# Side-chain changes in a minibinder against a Glutamicibacter ABC transporter substrate-binding protein

The surface that the binder covers on this Glutamicibacter ABC transporter substrate-binding protein is chemically mixed. Helices and loops form a hydrophobic patch bordered by acidic side chains, while nearby strands present arginines and aromatic rings.

Target sequence: MVLLGEALGKKEAAEQTVASYEARAAAVGKEILEKKPETTYSLLRFAGEDTARLYATDSFIGEIMVDMNIPRPKDAPDTTESIFVPLSPEEILKADAEVIFQSTWAPEGAEGDASRAQEQKFTSNPLWEKLEGEVMQVDDSVFLSSVSLQGANEVITQVAEHFEVDPQLP

Starting binder sequence: HPPPSPKEIIALIKAALRRYFFQGKEYVVEALRAEGNPFLDEVASKLEGPLDQDQAFDIFKKAGEDPEHKDVFVEFLQKLVQ

The two are predicted to dock like this:
């Protein structure tokens, strides 16, 4: 009896934590779309390779944005075979969206040099200047490296702050 | 019962990553270690390090492509996502 009650209590608490996240995601997303109904997003990561990573619907960020009801552009490249689509600098307009979250994995020192060089290569290409969306640099440790429910809640907060809506802090 | 296709294995990996993303890596690591299988323990150990989501996907994908152990890993994934 006691052990069963304790196990049920822990399951109920975990389910409540997920439910609170889902409710907050939906509420913040609703305020964003009320302020700007045509909002679409993309997430672009520079991690020191020749191609940038455009994240798919089934990525960590993709799942959060689905919970916020904020869509990717209808024609954005997507995949069910991976969690991102690689883009060359010549393909960068495929990442265009109302908001383009730009994440760069660049630790201090030489380890981050390749990512900084990649970012410079992409952002100095003339096609980069033809992006119509607003580029928002985001914290790679939050958006890509901190993969957890706590991280998901922090993404909601940072997205809310970008759109200047109430983050509805738990 | 036919073995899952490569597309079905990728779908299982993505479902498992959803659990990693939203229930925490500790949930997935504990499930792997509970199997008592040395290969699955090795996968669990790789997931315990500092990781981003791309690295987690790559670990799962490589495990699902391992010619000696893919069957045990796929069976684990099927249990995890049920």
């Amino acid at each position: 009896m006691v052990l069963l009650g304790e196990a049920l209590g822990k399951k109920e608490a975990a389910e409540q934590t997920v439910a609170s996240y889902e409710a907050r995601a939906a509420a913040v997303g609703k305020e964003i779309l009320e302020k700007k109904p045509e909002t679409t997003y993309s997430l672009l990561r520079f991690a020191g390779e020749d191609t940038a990573r455009l994240y798919a619907t089934d990525s960590f960020i993709g799942e959060i944005m689905v919970d916020m009801n904020i869509p990717r552009p209808k024609d954005a490249p997507d995949t069910t075979e991976s969690i991102f689509v690689p883009l060359s600098p010549e393909e960068i307009l495929k990442a265009d969206a109302e908001v383009i979250f730009q994440s760069t994995w660049a630790p201090e020192g030489a380890e981050g040099d390749a990512s900084r060089a990649q970012e410079q290569k992409f952002t100095s290409n003339p096609l980069w200047e033809k992006l119509e969306g607003e580029v928002m640099q985001v914290d790679d440790s939050v958006f890509l490296s901190s993969v957890s429910l706590q991280g998901a809640n922090e993404v909601i907060t940072q997205v809310a702050e970008h759109f200047e809506v109430d983050p509805q802090l738990p | 019962h036919p073995p899952p296709s490569p597309k079905e294995i990728i779908a299982l990996i993505k479902a498992a990553l959803r659990r990693y993303f939203f229930q925490g890596k500790e949930y997935v690591v504990e499930a792997l270690r509970a199997e008592g299988n040395p290969f699955l323990d090795e996968v669990a150990s790789k997931l315990e390090g500092p990781l981003d989501q791309d690295q987690a996907f790559d670990i799962f994908k490589k495990a699902g492509e391992d010619p000696e152990h893919k069957d045990v890993f796929v069976e684990f994934l099927q249990k995890l996502v049920q």

The 82-residue binder initially meets the target through helix 1, helix 4 and the loop leading into helix 4. All structures here are predictions, and the effect of each change is computed from them rather than measured. Each variant is made from, and compared with, the best design so far, called the baseline.

## K14E

K14E, in helix 1, ranks far worse than the starting design. The binder's Lys14 forms a salt bridge with target Asp58 and hydrogen bonds to the backbone of target Thr80 and Ser82. Glutamate cannot donate those bonds and would face a like charge, which probably explains why the variant has no reliably predicted pose.

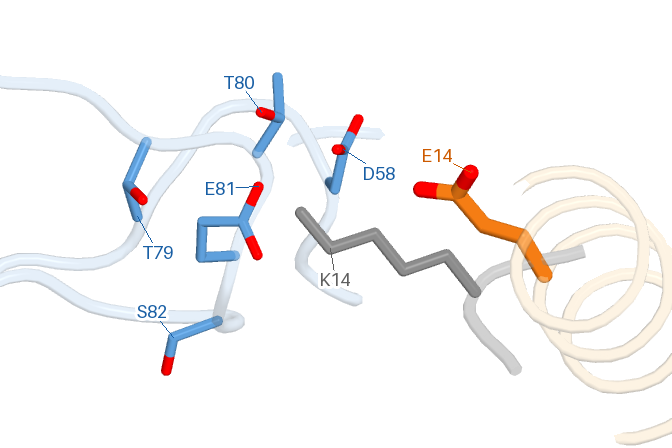
K14E beside target Asp58, Thr80 and Ser82, with the old side chain in gray, the new one in orange and target residues in blue. These views use one predicted model apiece and draw its polar contacts as dashes; only those that persist from model to model count as bonds in the text.

## D54E

In helix 4, D54E is computed to be unfavorable. The binder's Asp54 pairs with target Arg45 and Arg53, hydrogen bonds to target Tyr55, and rests against that ring and Phe84. Glutamate keeps the charge, yet the complex can no longer be modelled with confidence. Its extra methylene may push the carboxylate out of a closely fitted site.

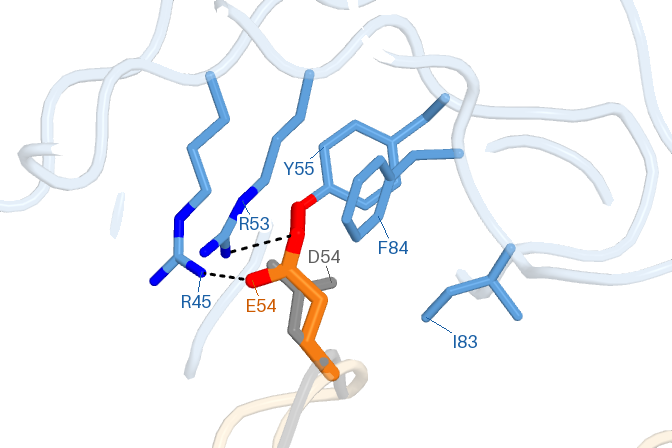
D54E with target Arg45, Arg53, Tyr55 and Phe84.

## F57L

F57L, also in helix 4, ranks worse. The ring of binder Phe57 lies against Ser82 and Ile83 in a target loop. With leucine the binder's placement becomes uncertain, suggesting that a smaller aliphatic group cannot replace the broad aromatic face.

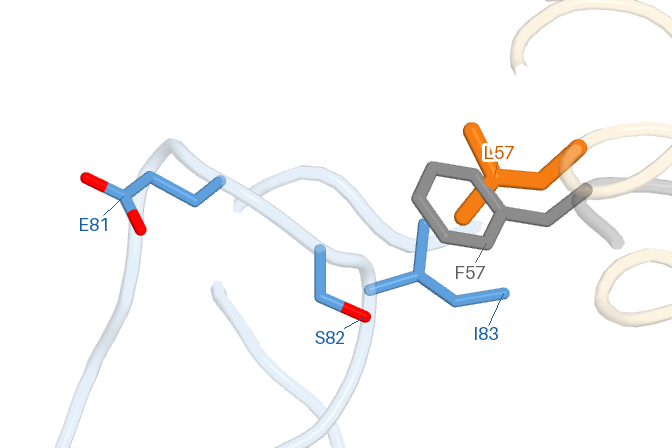
F57L beside target Glu81, Ser82 and Ile83.

## Q53E

Q53E leaves the ranking about the same and is not kept. From helix 4, Gln53 touches target Phe60 and Leu144 and hydrogen bonds to the backbone of each. Glutamate preserves both bonds and now lies against target Ser59, Phe60 and Ile83, while binder Tyr20 loses contact with target Val147. These shifts appear to balance.

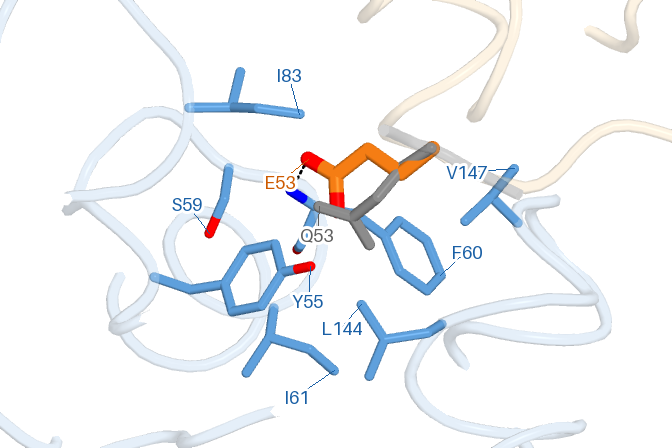
Q53E among target Ser59, Phe60, Ile83 and Leu144.

## F57I

F57I is computed to be strongly unfavorable. It removes the ring that covers target Ser82 and Ile83, and no dependable pose emerges. Isoleucine shares leucine's lack of a flat face, and its β-branching, less suited to a helix, may account for the larger penalty.

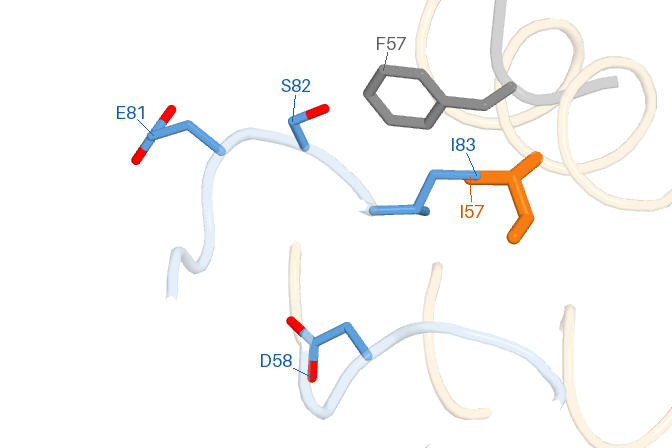
F57I near target Asp58, Glu81, Ser82 and Ile83.

## Q53V

Q53V is computed to be neutral, so the starting design remains the baseline. Valine gives up the side-chain hydrogen bond to the backbone of target Phe60, but contacts target Phe60, Leu144 and Val147 and retains the main-chain bond to Leu144. The glutamine amide therefore seems dispensable.

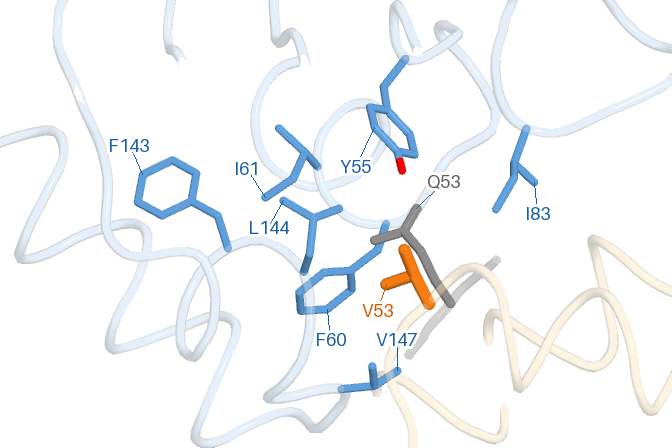
Q53V with target Phe60, Leu144 and Val147.

## F21M

F21M, in helix 1, ranks better and becomes the baseline. The binder's Phe21 sits on target Phe60 and Val147 in the hydrophobic patch. Methionine keeps the Phe60 contact, reaches target Ser148 and gains a main-chain hydrogen bond with target Leu149. A slimmer, flexible side chain may let the helix settle more snugly while keeping the site nonpolar.

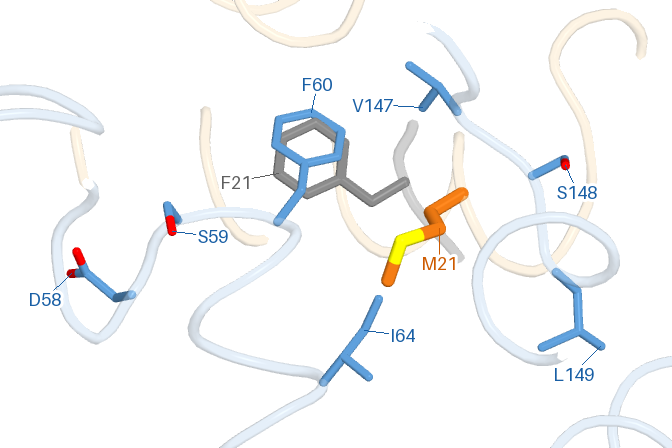
F21M beside target Phe60, Val147, Ser148 and Leu149.

## K61Y

The helix 4 change K61Y is computed to be unfavorable. Lysine and tyrosine both only graze target Glu81, so the contacts do not explain the result. Loss of a longer-range attraction to that acidic residue is one possibility.

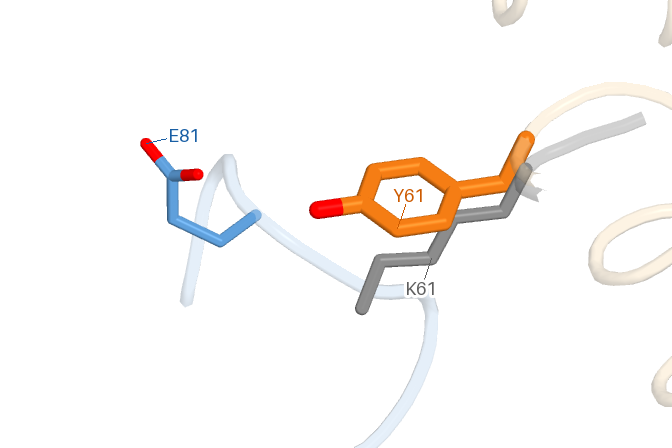
K61Y near target Glu81.

## Q23Y

With Q23Y, in helix 1, the ranking is essentially unchanged and the baseline stands. Gln23 scarcely reaches target Ala14, whereas tyrosine lies along target Ala14, Glu15 and Val18, and binder Met21 gains contact with target Val147. The added packing, apparently at the rim of the interface, brings no computed benefit.

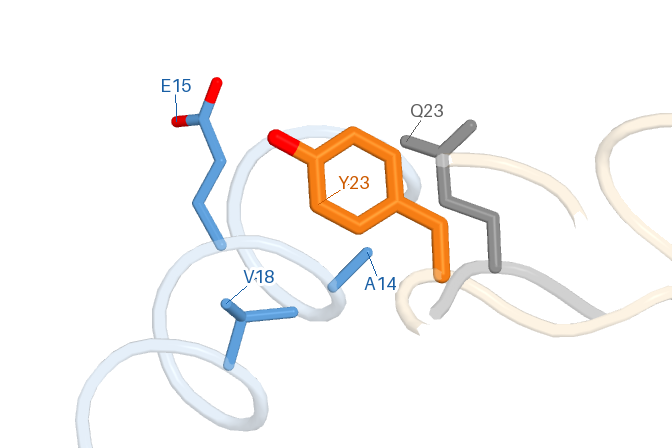
Q23Y with target Ala14, Glu15 and Val18.

## Y20M

Y20M, in helix 1, is computed to be favorable and is carried forward with F21M. Both side chains rest on target Val147, so the visible differences lie elsewhere. Binder Met21 now touches target Tyr21, while binder Gln53 loses its contact with target Val147 and a hydrogen bond to the backbone of target Ser146. Removing the bulky ring may let helix 1 seat better, though this mixed exchange does not establish a cause.

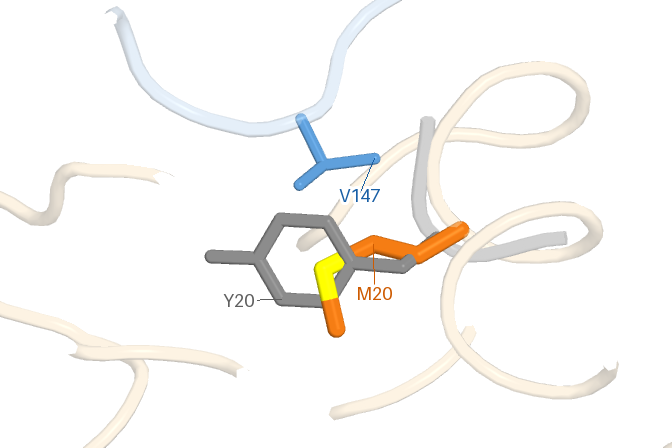
Y20M beside target Val147.

## M21F

Restoring phenylalanine through M21F ranks worse, and methionine stays. Both residues contact target Phe60, Val147, Ser148 and Ala152 and make the main-chain bond to Leu149, so that bond alone cannot explain the preference. The ring adds packing against Leu149 but loses target Tyr21, and binder Arg18 loses its salt bridge to target Asp67. The rigid ring plausibly fits this patch less easily, with consequences further along the helix.

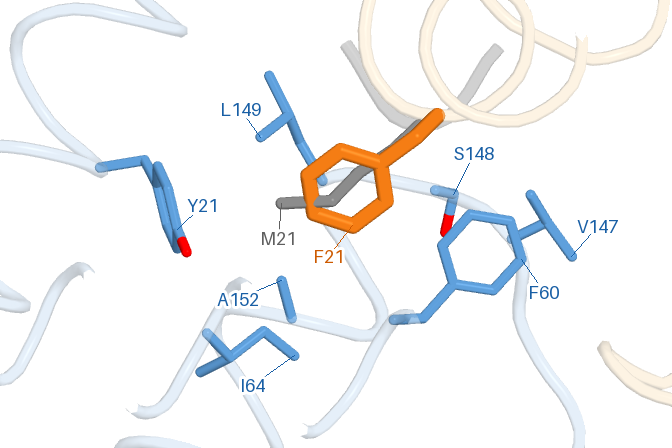
M21F among target Tyr21, Phe60, Val147, Leu149 and Ala152.

## L17R

L17R, in helix 1, ranks far better and joins the baseline. Leu17 only brushes target Val147. Arginine lies against target Ser59, Phe60 and Val147, hydrogen bonds to the backbone of Asp58 and Ser59, and forms a salt bridge with Glu63. It seems well matched to this boundary, with an aliphatic stem for the hydrophobic patch and a guanidinium group for the carbonyls and acid beside it.

Other binder residues adjust. Arg18 gains a salt bridge to target Glu22, Asp54 meets target Ile83, and Lys61 bonds to the backbone of target Glu81. The gains evidently outweigh the loss of the Lys14 bond to the target Ser82 backbone, the Met21 contact with target Ser148 and the main-chain bond from Gln53 to target Leu144.

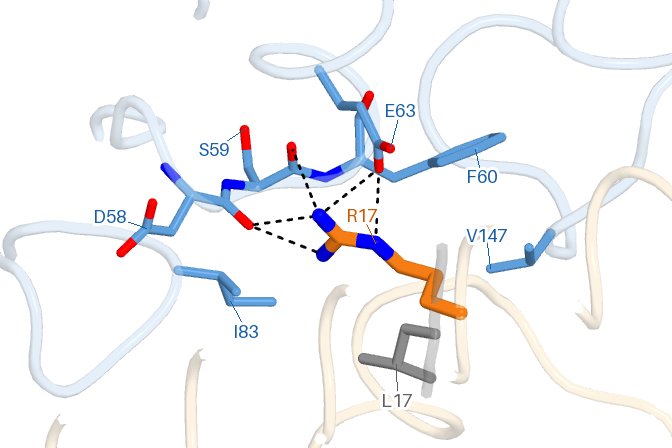
L17R with target Asp58, Ser59, Phe60, Glu63 and Val147.

## D52I

D52I, in the loop before helix 4, is computed to be unfavorable. The binder's Asp52 forms a salt bridge with target Arg45, whereas isoleucine finds no lasting partner. Its neighbors are also affected: Gln53 loses a hydrogen bond to the backbone of target Ser145, and Asp54 its packing against target Tyr55. The aspartate may thus both supply charge and help position helix 4.

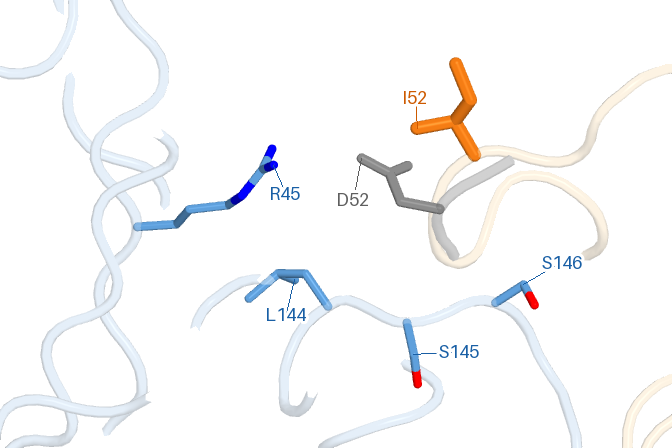
D52I near target Arg45, Leu144, Ser145 and Ser146.

## F76W

F76W ranks about level with the baseline and is not retained. Neither aromatic residue at this helix 5 position makes persistent contact with the target, which is consistent with the neutral result.

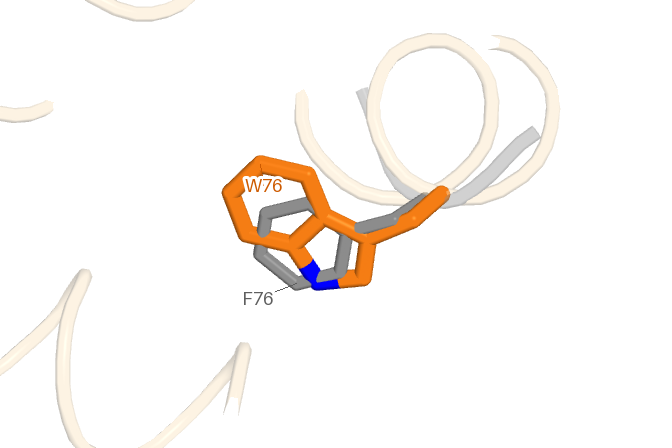
F76W, with no target residue close enough to be drawn.

## Q23Y again

Q23Y, now on a baseline that also carries L17R+Y20M, is computed to be neutral. Glutamine has no stable target contact here, and tyrosine reaches only target Ala14. Touching this target helix from position 23 again seems to matter little, and glutamine stays.

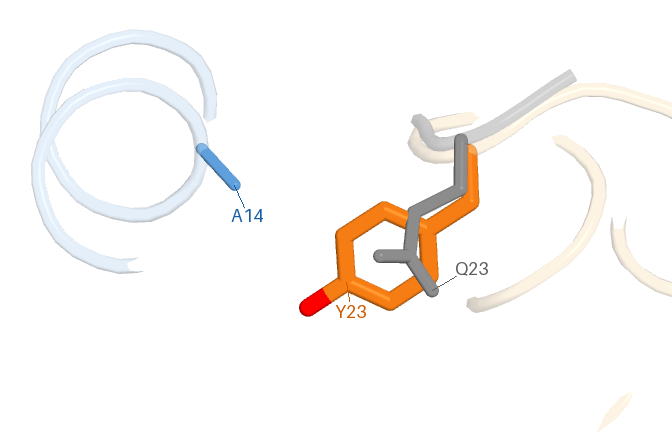
Q23Y beside target Ala14.

## R18A

R18A ranks worse. From helix 1, Arg18 forms salt bridges with target Glu22, Glu63 and Asp67, none of which alanine can reach. Binder Arg17 also loses its bond to the backbone of target Ser59. Binder Lys14 picks up a salt bridge with Glu63, but apparently cannot replace an arginine that spans the acidic cluster.

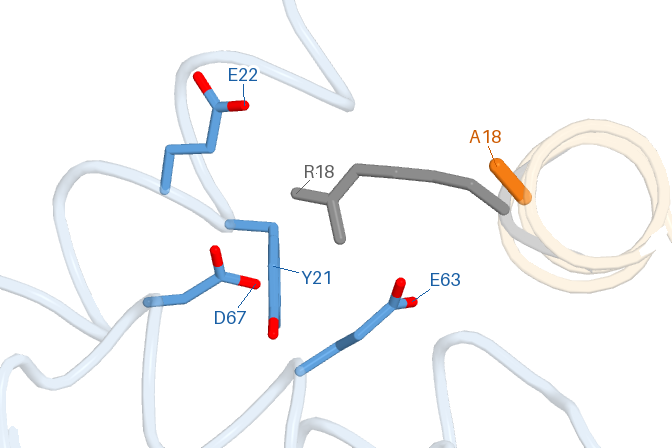
R18A with target Tyr21, Glu22, Glu63 and Asp67.

## D52P

The loop change D52P is computed to be highly unfavorable. Like isoleucine, proline forfeits the salt bridge to target Arg45 and makes no steady contact of its own. Binder Arg17 and Gln53 both lose their packing against target Phe60, and Arg17 its bond to the target Ser59 backbone, although binder Lys61 gains a salt bridge with target Glu81. Proline's constrained backbone may distort the loop, adding a wider displacement to the loss of charge.

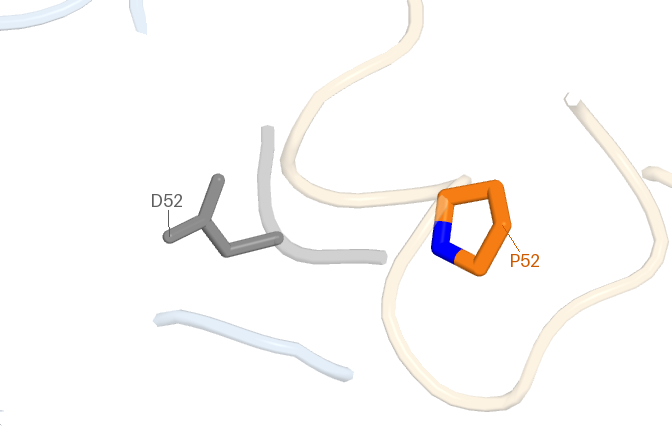
D52P, with the old binder laid onto the new pose and no target residue close enough to be drawn.

## L17R+Y20M+F21M

The best design overall carries L17R+Y20M+F21M, all in helix 1. It ranks far better than the starting design, and its interface is predicted with confidence.

Final binder sequence: HPPPSPKEIIALIKAARRRMMFQGKEYVVEALRAEGNPFLDEVASKLEGPLDQDQAFDIFKKAGEDPEHKDVFVEFLQKLVQ

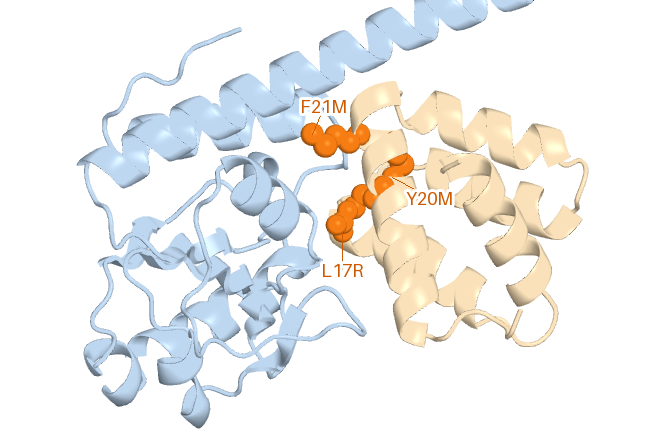
The whole final complex, with the target in pale blue, the binder in pale orange and the side chains of L17R+Y20M+F21M as orange spheres.

On helix 1, the predictions favor long, positively charged side chains facing the target's acidic residues: Lys14 at target Asp58, Arg17 at target Glu63 and the nearby loop backbone, and Arg18 across target Glu22, Glu63 and Asp67. At binder positions 20 and 21, they favor flexible methionines over the original aromatic rings for covering the patch around target Phe60, Val147 and Leu149.

Around helix 4, they favor aspartates at binder positions 52 and 54, facing the target's arginines, and phenylalanine at 57 against target Ser82 and Ile83. Lysine is preferred to tyrosine at 61, while binder positions 23, 53 and 76 tolerate the changes tried without benefit. The changes to avoid, on these predictions, are reversing or removing a paired charge, lengthening Asp54, replacing Phe57 with a branched aliphatic residue and placing proline at 52.